Biochemist: The target is a GAF domain-containing protein from Comamonadaceae, possibly just one domain of it, and the binder is a nanobody.

Target sequence: MRNVLHDLRKNLNMDVIFFSEIRDGKRMFKHVDTKPGCEVIATGGGSRLEESFCQCVLEGRLPQLVHDAAQHIKRAQLPPTPFPVGAHLSAPIVLTNGQVYGTLCCFSMTADPSLTEKDLKKLECVARVAARRIDDRLSKEREATIAQWQLQPIEEDAAKNWGSKLRRT

Starting nanobody: EVQLVESGGGLVQPGRSLTLSCAASGFTSPYSPMGWYRQAPGKQRELVAAIAVLKTKYADSVKGRFTISRDNAKNSIYLQMNSLRPEDTALYYCARSTGIWDDDEPDYWGQGTQVTVSS

Computed backbone of the complex, before any changes:
């Protein structure tokens, strides 16, 4: 994941790219890649979702492609930020069941009128790949948990000197 | 080429249910806000329901009776209309924004599908 974000950030010529998880109304930064000198957010950090441009996009108040956030402040009711935000791109990470897992976002501290819908499509493609990997991981974790339960209880109850060796977990 | 195609309208008795569908094509992103509007004869077109990625919105007159939903894989939205009343009679339009949802000025409109509720 980190190499993909780094390459995408450089390809888009953006200052910051990050992958976040949304849980219980909070945004948690799972992976962050930054241009040197632009380390304004970090992996393991977070914020309330209501304090984010990502929420504005998810609620339909801000377009997915923004050349200059200053042009959207009042209409989108953009939250204040402790650092400048000019250009902003956002793609939701939507799982197969329709659940919004999080967002893949990038921004620069200055406006960038050169951004195009093709740039947004690149971000959306990576978001879809991330969604598939998350779906696959969750499916594998569920299968492993079920298999673990099926292998344990009988062997320990029946351990009255019968060597059912292949059933021990 | 951008298209919005509504279906599922018809004549139904009061108290019955109806599901409207809108298939969208030609859009670059499946996550743009979409919604349903309706227009009764001699009245202004009004918002019925809208859906973004994390937010839904309903007119007060339909809350609890109508449900909007989205299927991203089919690039479609639906309007489940329960407990229909004669005042729900209207031409129902699918609408889509290119980025910002504006209740008064969606960017794209479908042709409409007629819903008639009468005894």
């Amino acid at each position: 994941m980190r190499n993909v974000l780094h390459d995408l950030r450089k390809n888009l010529n953006m200052d910051v790219i990050f992958f976040s998880e949304i849980r219980d109304g909070k945004r948690m930064f799972k992976h962050v890649d930054t241009k040197p000198g632009c380390e304004v957010i970090a992996t393991g950090g977070g914020s309330r979702l209501e304090e984010s441009f990502c929420q504005c996009v998810l609620e339909g108040r801000l377009p997915q492609l923004v050349h200059d956030a200053a042009q959207h402040i009042k209409r989108a009711q953009l939250p204040p930020t402790p650092f400048p935000v000019g250009a902003h791109l956002s793609a939701p990470i939507v799982l197969t069941n329709g659940q919004v897992y999080g967002t893949l976002c990038c921004f620069s501290m200055t406006a960038d009128p050169s951004l195009t819908e093709k740039d947004l499509k690149k971000l959306e493609c990576v978001a879809r790949v991330a969604a598939r990997r998350i779906d696959d991981r969750l499916s594998k974790e569920r299968e492993a948990t079920i298999a673990q339960w099926q292998l344990q209880p009988i062997e320990e109850d029946a351990a009255k000197n019968w060597g059912s060796k292949l059933r021990r977990t | 080429e951008v298209q919005l195609v509504e279906s599922g309208g018809g004549l139904v008795q009061p108290g019955r249910s109806l599901t409207l569908s809108c298939a969208a094509s030609g859009f670059t992103s499946p996550y743009s806000p979409m919604g349903w509007y309706r227009q009764a004869p001699g009245k202004q077109r009004e918002l019925v329901a809208a859906i973004a990625v994390l937010k839904t919105k309903y007119a007060d007159s339909v809350k609890g009776r109508f449900t909007i939903s989205r299927d991203n894989a089919k690039n479609s939205i639906y309007l489940q209309m329960n407990s229909l009343r004669p005042e729900d009679t209207a031409l129902y339009y699918c609408a889509r924004s290119t980025g910002i949802w504006d209740d008064d000025e969606p960017d794209y409109w479908g042709q409409g599908t007629q819903v008639t509720v009468s005894s």

Which site are we discussing?

Structural biologist: A patch of helix, loop and strand that includes target Leu58 through Gln64, Pro92, Val94 and Glu124. Numbering runs sequentially along each chain, without an antibody scheme. Every structure and binding outcome here is computed rather than measured.

Biochemist: Does the nanobody bind better with Ser29→Lys in CDR1?

Structural biologist: No, it is predicted to bind worse. Neither version is placed reliably on the target, so contacts cannot say why. The start remains the running best.

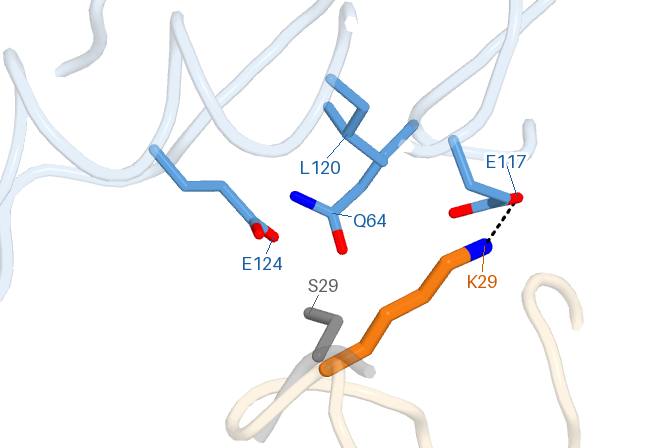
Ser29→Lys near target Gln64 and Glu124, with the old side chain gray, the new one orange and target residues blue. Here and below, any dashes link polar atoms that lie close in one sampled model; the description keeps to bonds found in a majority of the models.

Biochemist: Is Ile100→Thr in CDR3 likely to strengthen binding?

Structural biologist: Yes, that is the prediction, and it becomes the running best. The nanobody now has a credible placement, with Thr100 against target Gly60, Arg61, Leu62 and Pro63. A smaller, polar side chain may suit that loop in this version of CDR3.

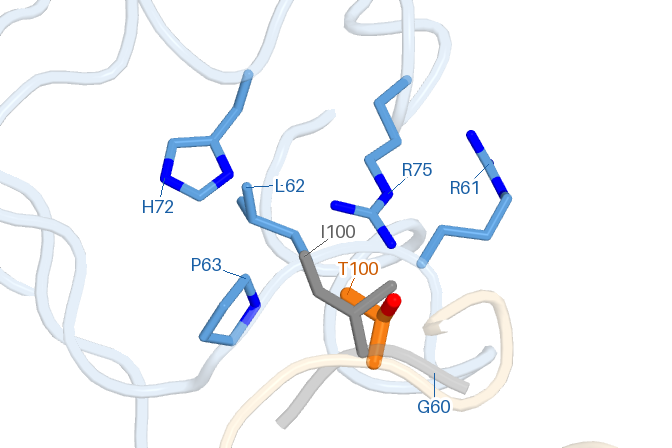
Ile100→Thr with target Gly60 through Pro63.

Biochemist: Imagine adding Lys55→Arg in CDR2, with Gly99→Val and Trp101→Arg in CDR3. How would affinity compare?

Structural biologist: Predicted affinity is far higher, and all three carry forward. Gly99 only grazes target Pro63, whereas Val99 forms backbone hydrogen bonds with target Gln64 and Leu65 and rests against Leu65, Glu117 and Leu120. Arg55, like lysine, lies against target Glu59. Arg101 gives up tryptophan's backbone bond to target Gly60, Thr100 moves to target Leu65, and binder Asp102 gains a salt bridge to target Arg75. Valine's added nonpolar surface plausibly helps, but no substitution is isolated.

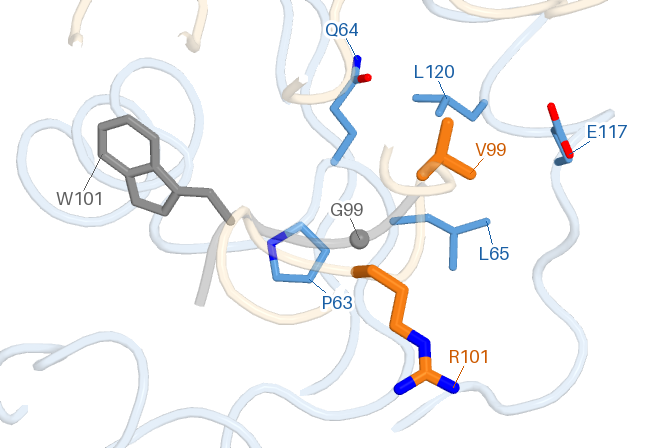
Gly99→Val and Trp101→Arg with target Pro63, Gln64 and Leu65, the old binder overlaid on the new pose.

Biochemist: Is the mutant with Ser32→Gly, Pro33→Thr and Arg55→His a stronger binder?

Structural biologist: No, it is predicted to be far weaker, with no dependable placement. The two original CDR1 residues only brush the target, while Arg55 contacts target Glu59. Either a looser CDR1 or the loss of arginine could be responsible.

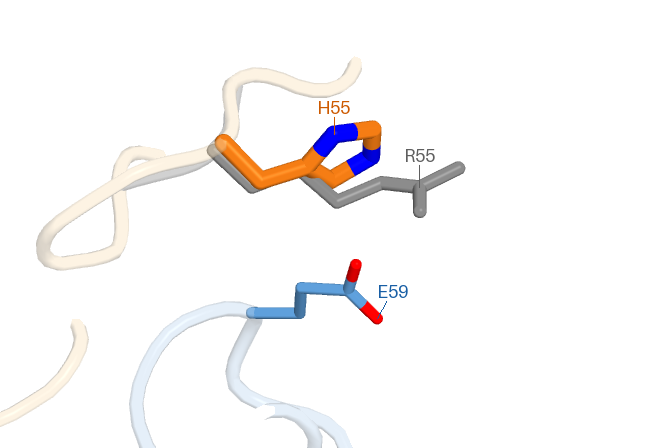
Arg55→His with target Glu59.

Biochemist: Does it bind better with Arg55→Gly alone?

Structural biologist: No, predicted binding is far worse. Glycine loses the contact with target Glu59, and binder Asp102 loses its salt bridge. A long, positive side chain beside that glutamate probably steadies the wider interface, despite target Arg61 nearby.

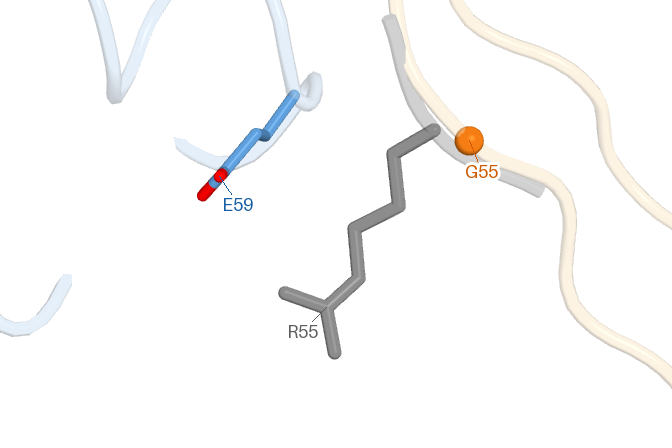
Arg55→Gly with target Glu59.

Biochemist: Is the reversal, Thr100→Ile, likely to strengthen binding?

Structural biologist: Yes, modelled binding improves, making this the running best. The nanobody shifts, and residue 100 trades contact with target Leu65 for a backbone hydrogen bond to Gly60. Val99 gives up its backbone bonds and settles against target Leu62 and Pro63. The preference at 100 apparently depends on the surrounding binder residues, which have changed.

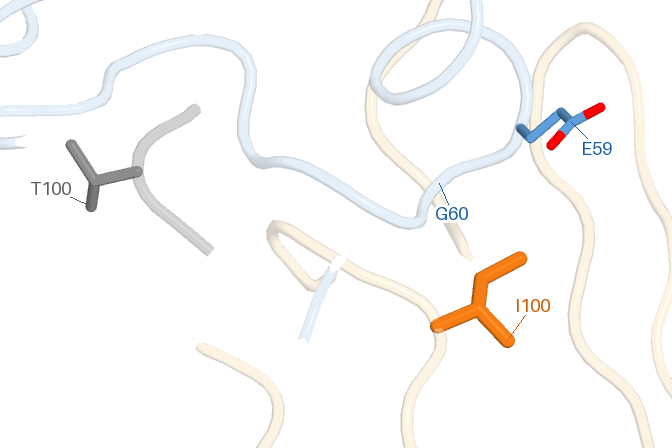
Thr100→Ile with target Glu59 and Gly60, the old binder overlaid on the new pose.

Biochemist: Suppose the running best takes Tyr31→Phe, Arg55→Gly and Thr98→Gln. How does affinity compare?

Structural biologist: It is predicted to be lower. Phe31 in CDR1 still meets target Pro92 and Val94, and Gln98 in CDR3 still meets Pro63. Gly55 loses arginine's hydrogen bond to the backbone of target Glu59, making it the likeliest cause given its earlier effect alone.

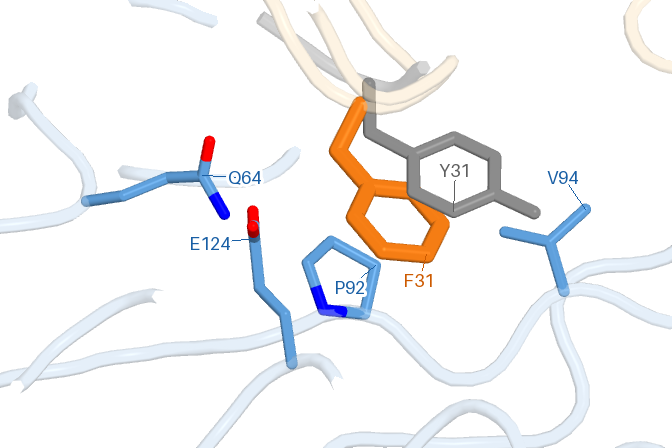
Tyr31→Phe with target Pro92 and Val94.

Biochemist: Is the Ala52→Asn mutant a stronger binder?

Structural biologist: No, it is computed to be much weaker, and its placement becomes uncertain. Ala52 in CDR2 sits against target Glu59, where there may be no room for a larger, polar amide.

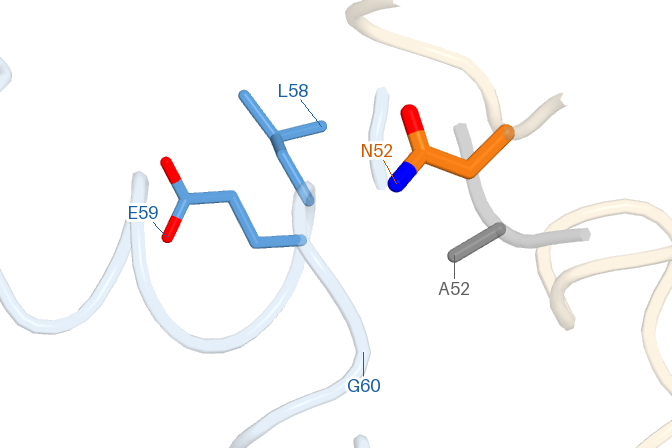
Ala52→Asn with target Leu58, Glu59 and Gly60.

Biochemist: Does Ser29→Trp make it bind better?

Structural biologist: No, predicted binding is about the same, so serine stays. Ser29 hydrogen-bonds to target Gln64 and Glu124, whereas tryptophan merely skims Glu124 and Arg128. Those bonds may contribute little overall, as is common where water can compete.

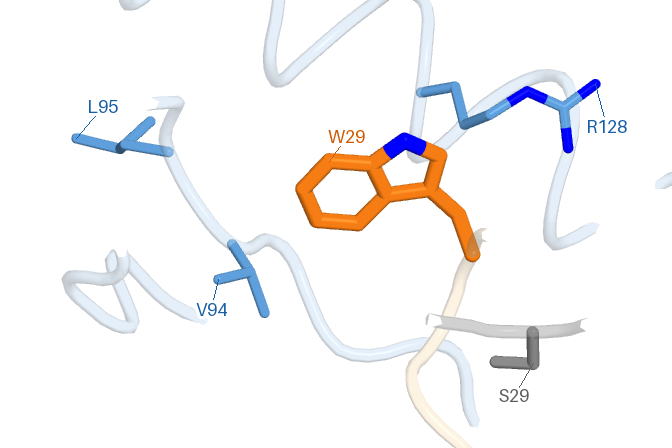
Ser29→Trp with target Val94, Leu95 and Arg128, the old binder overlaid on the new pose.

Biochemist: Is Ser32→Asn likely to strengthen binding?

Structural biologist: No, it is expected to be neutral and is not kept. Either residue only brushes target Gln64, so little changes at the interface.

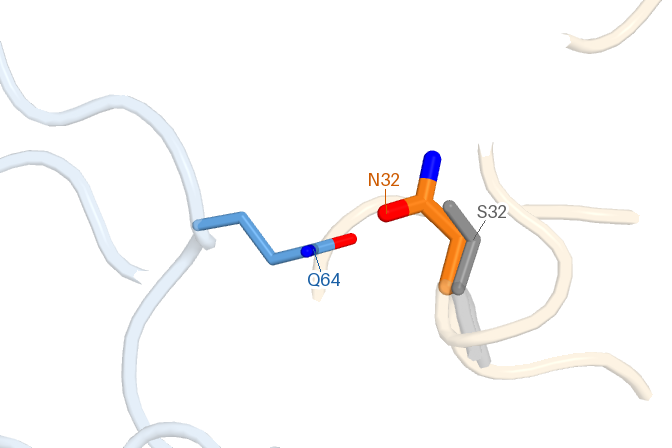
Ser32→Asn with target Gln64.

Biochemist: Imagine Ser29→Asn as the only difference from the running best. What happens to affinity?

Structural biologist: Predicted affinity is far lower. Asparagine keeps the hydrogen bonds to target Gln64 and Glu124, and some new contacts appear, although binder Thr98 leaves target Pro63. The contacts do not explain so large a drop.

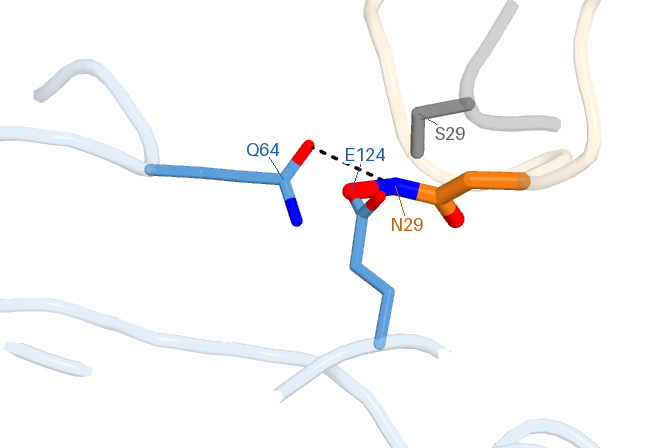
Ser29→Asn with target Gln64 and Glu124.

Biochemist: Is the mutant with Val99→Arg, Arg101→Trp and Asp103→Trp stronger?

Structural biologist: No, it is modelled as far weaker, without a trustworthy placement. In the running best, Val99 nestles against target Gly60 through Pro63, Arg101 hydrogen-bonds to the backbone of target Arg61, and Asp103 makes no lasting contact. Charge and bulk at 99 could spoil that fit, but any of the three may contribute.

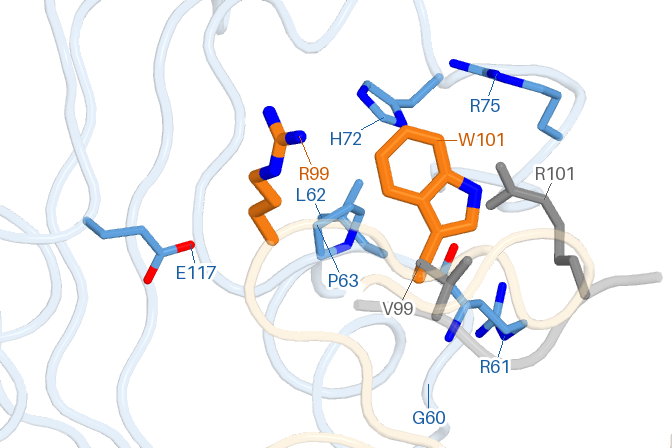
Val99→Arg and Arg101→Trp with target Gly60 through Pro63 and Arg75, the mutant overlaid on the earlier pose.

Biochemist: Does it bind better with Tyr31→Phe, Val53→Thr and Arg55→Gly?

Structural biologist: No, the prediction is worse. Phe31 retains its contacts, and Thr53 in CDR2 keeps valine's backbone bond to target Leu58 while reaching Pro92. Gly55 again loses the hold on target Glu59, which probably outweighs any gain.

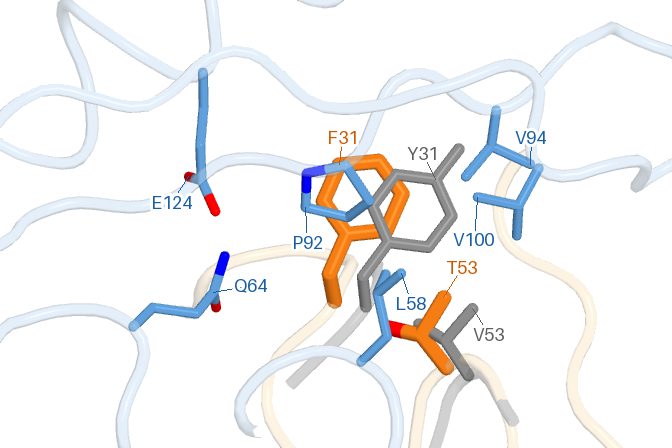
Tyr31→Phe and Val53→Thr with target Leu58, Pro92 and Val94.

Biochemist: Is Val53→Ile likely to strengthen binding?

Structural biologist: No, it is predicted to be neutral, so valine stays. Isoleucine keeps the backbone bond to target Leu58 and reaches Pro92, while binder Leu54 meets target Val100. The extra carbon seems to fit without adding much.

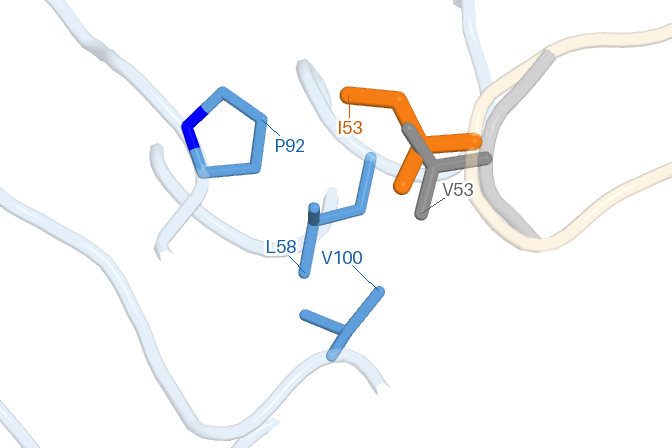
Val53→Ile with target Leu58, Pro92 and Val100.

Biochemist: Picture the running best with Val53→Leu, Arg55→Tyr and Asp103→Thr. How would affinity compare?

Structural biologist: Computed affinity is far lower, and no reliable placement emerges. Asp103 has no stable target contact to lose, so I suspect CDR2. Leucine branches differently beside target Leu58, and tyrosine lacks arginine's charge beside Glu59.

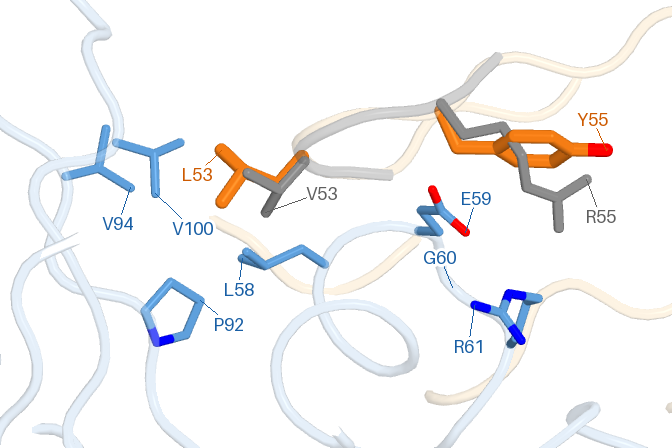
Val53→Leu and Arg55→Tyr with target Leu58 and Glu59, the mutant overlaid on the earlier pose.

Biochemist: Is the mutant with Ser32→Phe, Arg55→Leu and Ile100→Pro a stronger binder?

Structural biologist: No, it is predicted to be much weaker and cannot be placed with confidence. Proline constrains the backbone and lacks an amide hydrogen, which could disrupt the bond to target Gly60. Leucine's side chain cannot hydrogen-bond to target Glu59, and phenylalanine adds bulk near Gln64. Their effects cannot be separated.

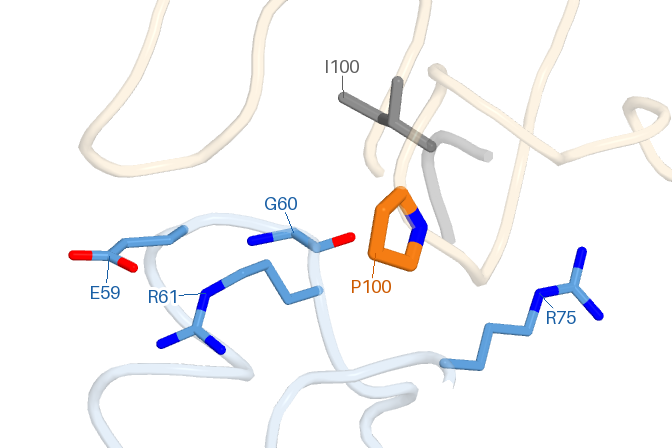
Ile100→Pro with target Glu59, Gly60 and Arg61.

Biochemist: Does it bind better with Tyr31→Phe, Leu54→Met and Thr98→Glu?

Structural biologist: Yes, predicted binding is better, and all three are kept. Phe31 stays against target Pro92 and Val94, and Glu98 against Pro63. Met54 in CDR2 preserves leucine's backbone bond and contact with target Leu58 and also reaches target Val100. Its flexible, nonpolar chain may suit that patch, but Leu54 reaches the same valine in other mutants without improvement, so the credit belongs to the combination.

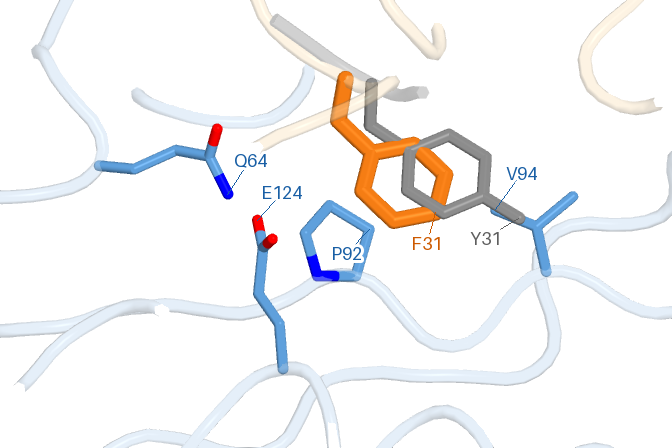
Tyr31→Phe with target Gln64, Pro92, Val94 and Glu124.

Biochemist: Which design is best overall?

Structural biologist: That one, with a confidently modelled interface and far better predicted binding than the start. It carries Tyr31→Phe, Leu54→Met, Lys55→Arg, Thr98→Glu, Gly99→Val and Trp101→Arg.

Final nanobody: EVQLVESGGGLVQPGRSLTLSCAASGFTSPFSPMGWYRQAPGKQRELVAAIAVMRTKYADSVKGRFTISRDNAKNSIYLQMNSLRPEDTALYYCARSEVIRDDDEPDYWGQGTQVTVSS

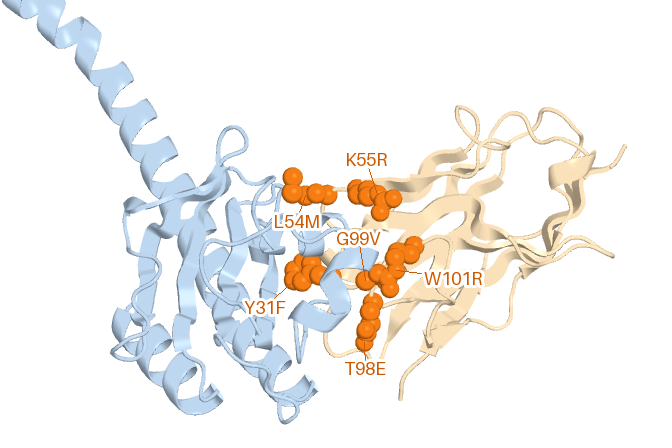
The final complex, with the target pale blue, the binder pale orange and side chains that differ from the start as orange spheres.

Biochemist: So what does this target want from a binder?

Structural biologist: The predictions favor CDR2 and CDR3 gripping target Leu58 through Pro63 with backbone hydrogen bonds and close packing. In CDR2, that means a small Ala52, valine or isoleucine at 53, a nonpolar residue such as methionine at 54, and Arg55 against target Glu59. In CDR3, they favor the branched, nonpolar Val99 and Ile100, flanked by Glu98 and Arg101, whose individual contributions are unresolved. CDR1 adds an aromatic ring at 31 over target Pro92 and Val94.

They disfavor glycine at 55, asparagine at 52 or 29 and, less certainly, lysine at 29. Combinations that replace Arg55, crowd CDR3 with bulky residues or put proline at 100 also fare poorly. Extra contacts alone do not guarantee better predicted binding.